# Edits to a minibinder directed at a bacterial YdhG-like domain

The target was a bacterial YdhG-like domain-containing protein.

Target sequence: MPKLATADTTAAVDQFMAALDHPFKAEIEALRRAMRAVDPSIAEGIKWNAPSWRTSDYFATTHLRSKAGLGLILHLGAKARELPEGGLQIADPTGLLKWLGKDRAQVEFTSAADFMAKLPALQAVLKGWIRHV

Starting binder sequence: QREIFRMLRRIRRAAEKGDHDKAFDLFMEFQIRFLDVDFSEEELRELARLAEAFEDSEDVRDQIKEYLRAAEQQ

Predicted starting complex, target first:
Amino acid sequence: MPKLATADTTAAVDQFMAALDHPFKAEIEALRRAMRAVDPSIAEGIKWNAPSWRTSDYFATTHLRSKAGLGLILHLGAKARELPEGGLQIADPTGLLKWLGKDRAQVEFTSAADFMAKLPALQAVLKGWIRHV
Amino acid sequence: QREIFRMLRRIRRAAEKGDHDKAFDLFMEFQIRFLDVDFSEEELRELARLAEAFEDSEDVRDQIKEYLRAAEQQ
């Protein structure tokens, strides 16, 4: 039985990617590998009509229509949560995060080179982010 | 655009039916899909109307209002 009936799977992401026509397709594939390297609890799926990642809940989703090229939105899911005093506490010494609200931020990638340059800082940010998921 | 209005109507209808989980998911998809769009005044008014549909859900109203404020900042 095909796994296309459940969106919370690698098979669903594989199918989405096979049909994807995007200038940053290779970078999205690299992002899939990078996410696995951050923590073994991270899994992937299709949520909100885009490649997305979860631990206990979804916390990261690609922004495929980004004017910059490719965006990755870090979040705490669609459902509101109580936040720590002062908001999310995320170490971001290089200023990678563009905050969109108290519980969500975007990382933008403007080229393949920009993606590769930002990847180590992204992985460090992700380690901090998933502690709040 | 017609896509934006259709999706805003879907979100509002779900909220009015009390299906708040569905409304939350639809609004999340909307935010991700249209993050960088320069909304028309009509679209901004519809977003503002959407906040009213979540009167009993303060956190969702706040998310919509933050989104609306950012969209108006162009």

All structures and outcomes described here were computed, and none was confirmed by experiment.

1. For F24E, the prediction was better binding than for the starting design. On binder helix 2, F24 had rested against target K79, whereas E24 only grazed target A78 and K79. An acidic side chain may have suited this lysine-bearing loop better than an aromatic ring, although it formed no salt bridge at this stage. The mutant became the template, the best design so far and the basis for further edits.

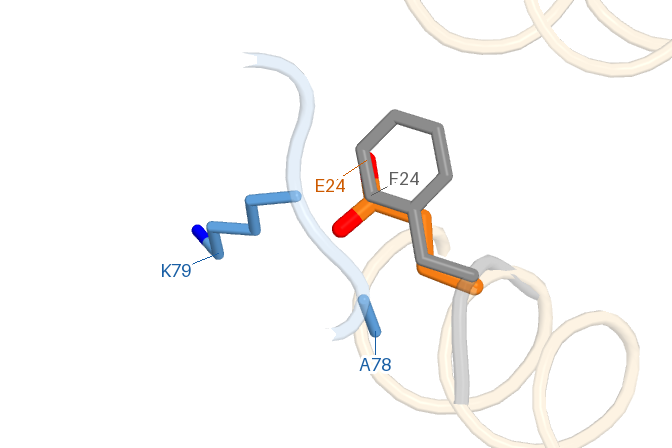
F24E beside target A78 and K79, with the old side chain in gray, the new one in orange and target residues in blue. Throughout, dashed lines are the polar contacts of just the one model drawn; only those that persist from model to model count as bonds in the text.

2. The E29K/F34I/E66I mutant looked, in prediction, like a far worse binder than the template. On helix 2, K29 still lay against target W48, while I34 lost a faint contact with target R65; on helix 4, I66 settled on target L100 and G101. Salt bridges from binder E3 and D21 to target R65 and K79, respectively, disappeared, a loss that perhaps outweighed the added packing.

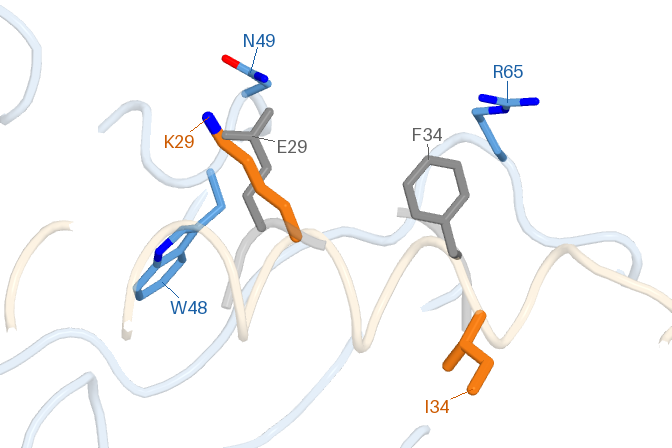
E29K/F34I with target W48, N49 and R65.

3. In the M28Q/I32P/F34D/A70I mutant, predicted recognition of the target was far poorer than in the template. No reliable binding arrangement emerged. Binder M28 had contacted target W48, H75, A78 and R104, and binder I32 had met target W48, T61 and I73. A polar glutamine and a helix-breaking proline plausibly disrupted this packing, though neither was tested alone.

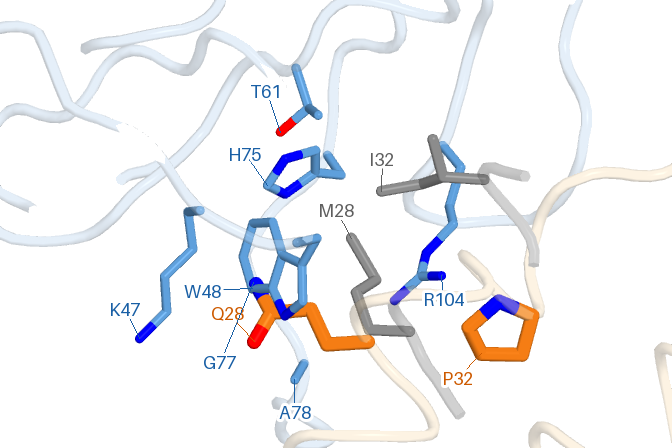
M28Q/I32P laid onto the template's pose, near target W48, T61, H75 and R104.

4. According to the predictions, D62R appeared to be neutral. Neither aspartate nor arginine at this helix 4 position held a steady contact with the target, which probably explained why the charge reversal was tolerated. The template kept D62.

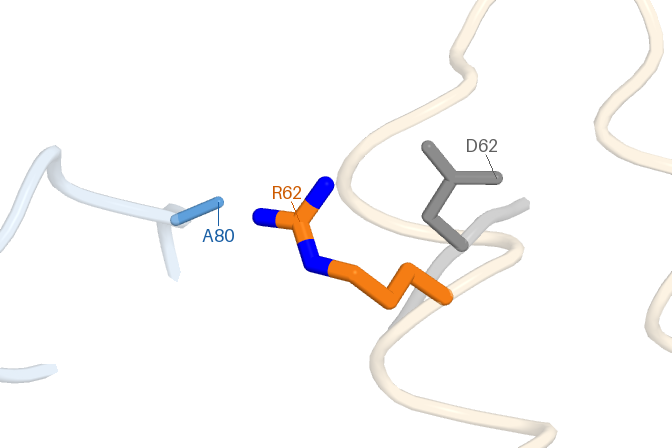
D62R with target A80.

5. Set against the template, E3S/I32W/E66Y was predicted to bind far worse. The mutant could not be placed on the target with confidence. Serine on helix 1 removed the charge that had paired with target R65, and tryptophan may have been too bulky for the space binder I32 had filled among target W48, T61 and I73. The effects of the three edits could not be separated.

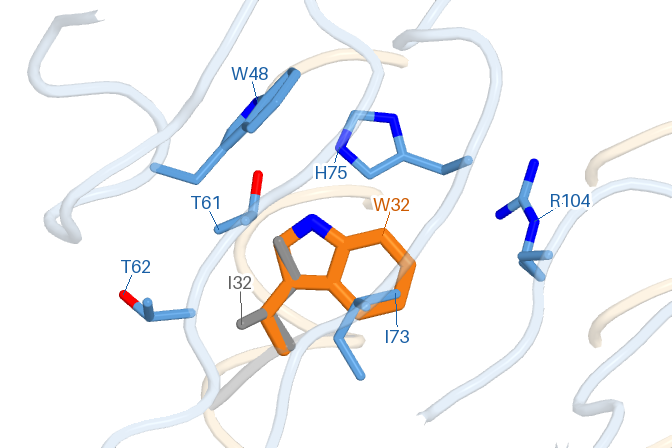
I32W among target W48, T61, I73 and H75.

6. For M28E/R33D/Q63Y, the computed verdict was far worse binding. Its position on the target was uncertain. Although R33D removed a positive charge that had lain close to target R65, M28E put a carboxylate where methionine had covered target W48 and H75. The cost of burying that charge was one possible explanation.

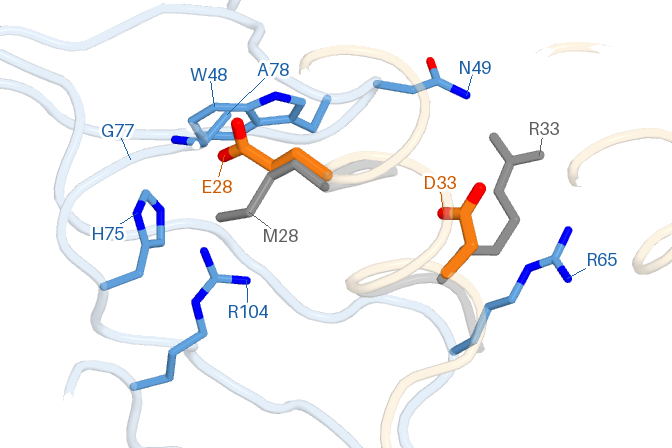
M28E/R33D superimposed on the template's pose, with target W48, R65, H75 and R104.

7. The E29L/R33M/Q63F/E66P mutant looked like a worse binder than the template when modelled. L29 lay against target W48 and N49, and M33 only brushed target R65. The binder shifted, and positions 63 and 66 lost their light contacts with the target. Proline may have distorted helix 4, but its effect was not isolated.

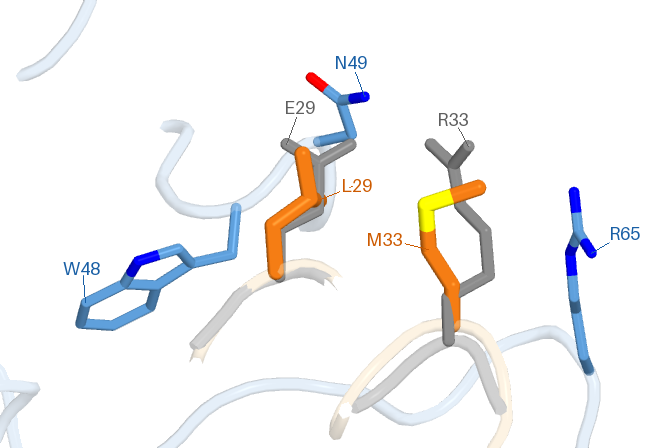
E29L/R33M beside target W48, N49 and R65.

8. In the Q31M/R33W/D62R/A70R mutant, predicted recognition improved over the template. Binder R33 had faced the like charge of target R65; W33 instead packed against target N49, L64 and R65 and hydrogen-bonded to the backbone of target W48. M31 exchanged a hydrogen bond to target R104 for packing, binder Q63 gained a hydrogen bond to that arginine, and R70 on helix 4 reached target L100. Relieved repulsion and broader packing probably contributed, whereas D62R had been neutral alone. All four edits were carried forward.

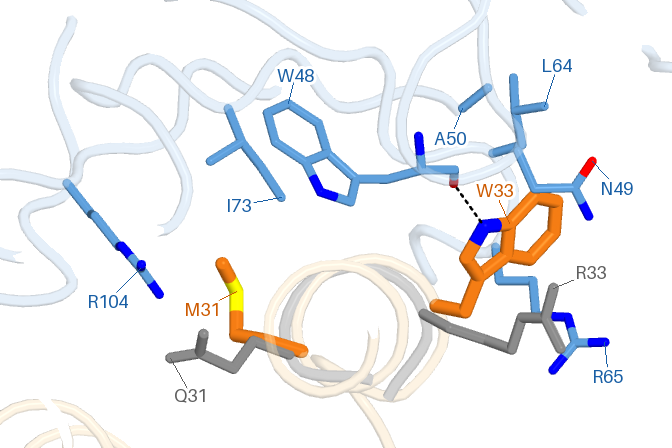
Q31M/R33W with target W48, N49, L64, R65, I73 and R104.

9. In the predictions, I11A/E46A/Y67F appeared to boost binding. These positions, on helices 1, 3 and 4, had no lasting target contact before or after. Elsewhere, binder E24 gained a hydrogen bond to the backbone of target A80, and binder E29 one to target N49, while salt bridges to target R65 and K67 were lost. The contacts offered no clear explanation, though the helices may have settled differently. The mutant became the template.

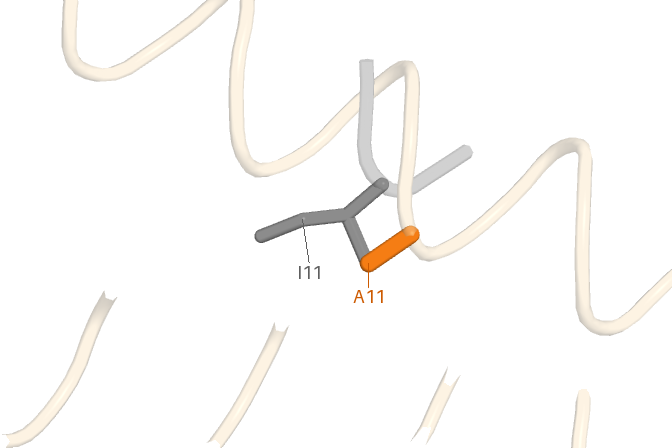
I11A, with no target residue close enough to be drawn.

10. Compared with the template, H20Y/S57Q was predicted to bind better. Neither position 20 on helix 2 nor position 57 in a loop engaged the target steadily, with either side chain. Binder E24 gained a salt bridge to target K79, while binder I32 lost its packing on target W48, so the benefit was presumably indirect. Both edits were retained.

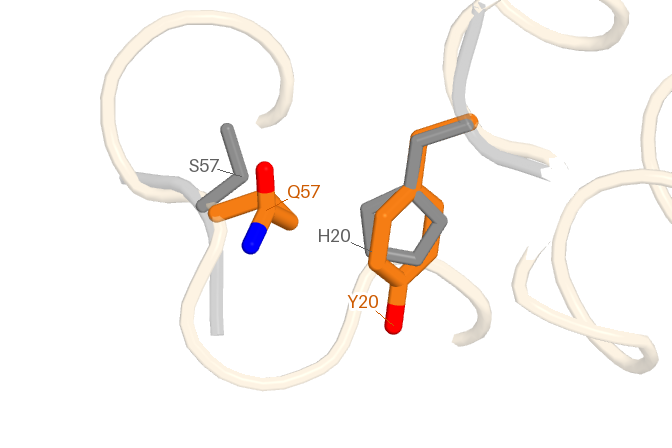
H20Y/S57Q, with no target residue near enough to be shown.

11. For D25I/F27E/W33S, the prediction was far worse binding. No dependable complex was obtained. Isoleucine could not reproduce the hydrogen bond from the binder's D25 side chain to target W48, and serine was too small to span target N49, L64 and R65 as W33 had. Either loss on helix 2 could have contributed.

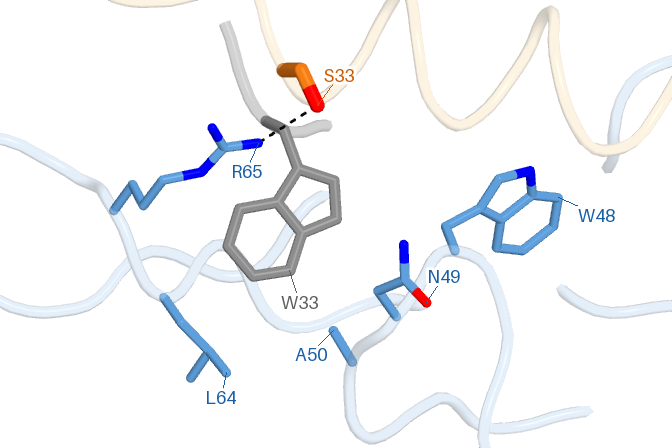
W33S with target W48, N49, L64 and R65.

12. As modelled, the F27E/D36E mutant looked like a far worse binder than the template. In the loop after helix 2, D36 had hydrogen-bonded to target H63 and K67. The longer E36 gave up those bonds, resting on H63 and pairing with target R65, while E27 paired with target R104. The binder shifted, and its D21 and E24 lost their salt bridges to target K79. The new charge pairs apparently did not make up for the old geometry.

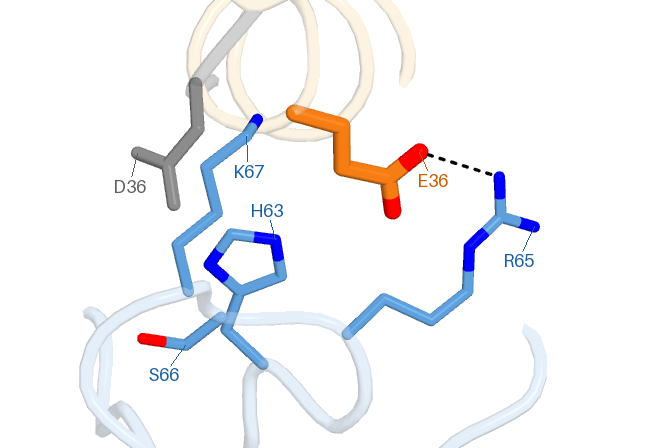
D36E beside target H63, R65, S66 and K67.

13. In the E24H/M31V/Q63S mutant, computed recognition was far poorer than in the template. H24 lay along target A78, K79 and A80 but lacked the salt bridge of E24, and binder D21 also lost its bridge to K79. The shorter V31 scarcely reached target I73 and R104. S63 added hydrogen bonds to target R104, which seemingly did not offset these losses.

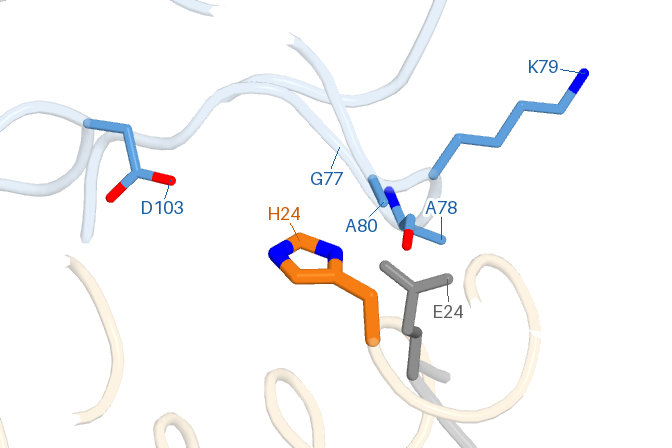
E24H near target A78, K79 and A80.

14. By computation, L35K/D36Q/R62H/Q63R appeared to compromise binding severely. The binding mode was left unresolved. In the binder's loop, lysine brought charge to where L35 had met target H63, I73 and L100, and glutamine replaced the hydrogen-bonded D36. On helix 4, R62 had by now formed a salt bridge, and Q63 a hydrogen bond, with target D103. Disturbing either region might have been responsible.

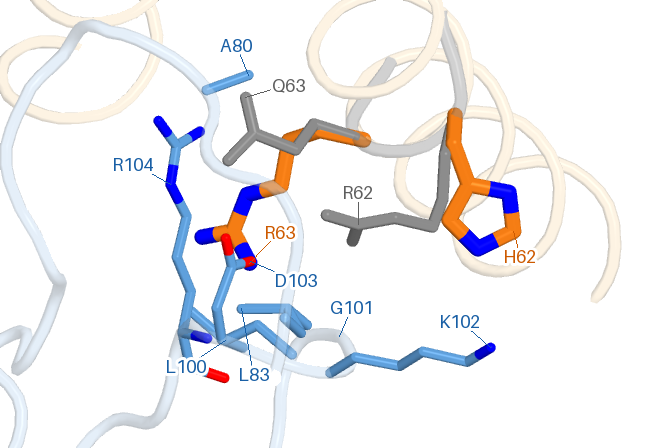
R62H/Q63R laid onto the template's pose, near target A80, D103 and R104.

15. Relative to the template, D21T/M31R/E66L was predicted to bind worse. T21 made a hydrogen bond to target K79 in place of a salt bridge. R31 brought a like charge near target R104, where methionine had packed, and L66 lost the hydrogen bond to the backbone of target K102. Together these changes may have outweighed the removal of a negative charge near target D103.

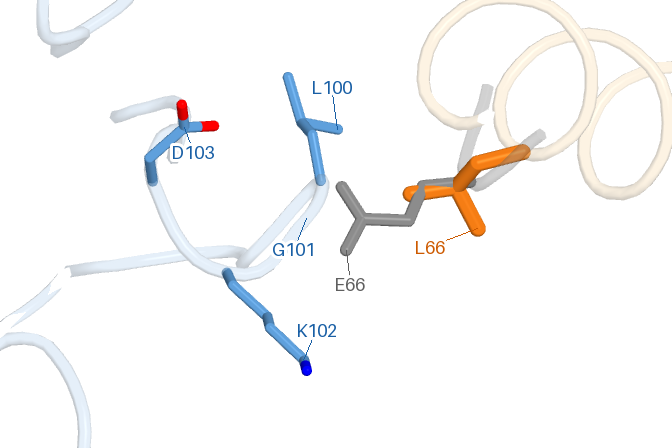
E66L with target L100, G101, K102 and D103.

16. For M28I, the computed verdict was far worse binding. On helix 2, I28 still met target W48, A78 and R104, but no longer H75 or G77. Binder M31 also lost its packing on target I73, although binder I32 regained target W48. This single edit suggested that hydrophobicity was not enough, and that the site favored the reach and flexibility of methionine over a shorter, branched chain.

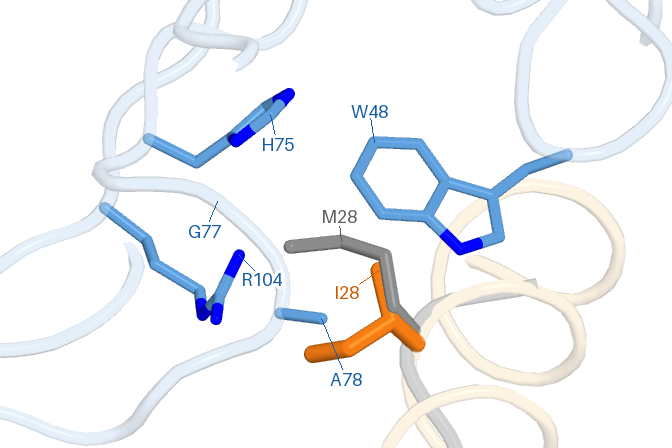
M28I among target W48, H75, G77, A78 and R104.

17. The L35F/V60R mutant looked, in prediction, like a worse binder than the template. F35 kept the loop's contacts with target H63, I73 and L100 and added Q106, while R60 on helix 4 made no steady contact. However, binder E24 lost its salt bridge to target K79, and binder E29 and D36 lost hydrogen bonds to target N49 and K67, respectively. The larger ring may have gained local packing at the expense of the overall fit.

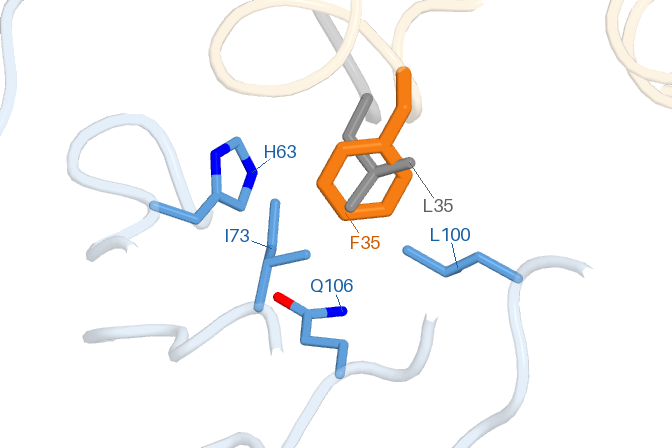
L35F with target H63, I73, L100 and Q106.

18. According to the predictions, D38R appeared to leave binding about the same. This loop aspartate had only skimmed target K67, and arginine made no persistent contact, consistent with a peripheral position. The template was unchanged.

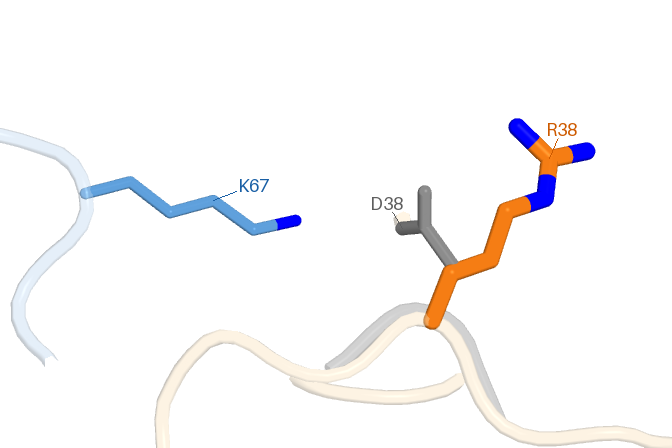
D38R with target K67.

The best design was mutant 10, which carried I11A/H20Y/F24E/Q31M/R33W/E46A/S57Q/D62R/Y67F/A70R. It was predicted to bind far better than the starting design, and its interface was modelled with confidence.

Final binder sequence: QREIFRMLRRARRAAEKGDYDKAEDLFMEFMIWFLDVDFSEEELRALARLAEAFEDQEDVRRQIKEFLRRAEQQ

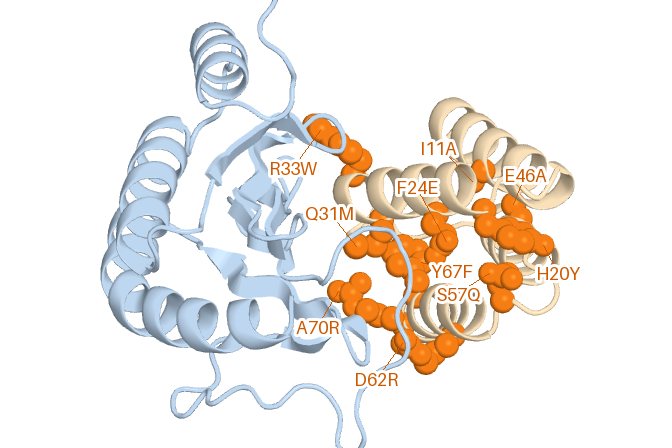
The final complex, with the target in pale blue, the binder in pale orange and side chains that differ from the start as orange spheres.

The predictions favored a hydrophobic center on binder helix 2 and the following loop. The clearest preference was for methionine over isoleucine at position 28, against target W48, H75 and G77. Beside it, binder M31, I32 and L35 covered target I73, and binder W33 spread across target N49, L64 and R65, although support for these four came only from combined edits.

Around that center, the predictions favored matched polar groups: acidic binder residues at 21 and 24 facing target K79, aspartate at 25 bonded to target W48, glutamate at 29 bonded to target N49, and aspartate at 36 holding target H63 and K67. Binder helix 4 added R62 and Q63 against target D103, E66 against the backbone of target K102, and R70 against target L100. The changes to avoid, mostly inferred from mutants with several edits, were charge at binder positions 28, 31 or 35, proline or great bulk at 32, a small side chain at 33 and a longer one at 36. New contacts did not ensure better predicted binding, particularly when salt bridges to target K79 were lost.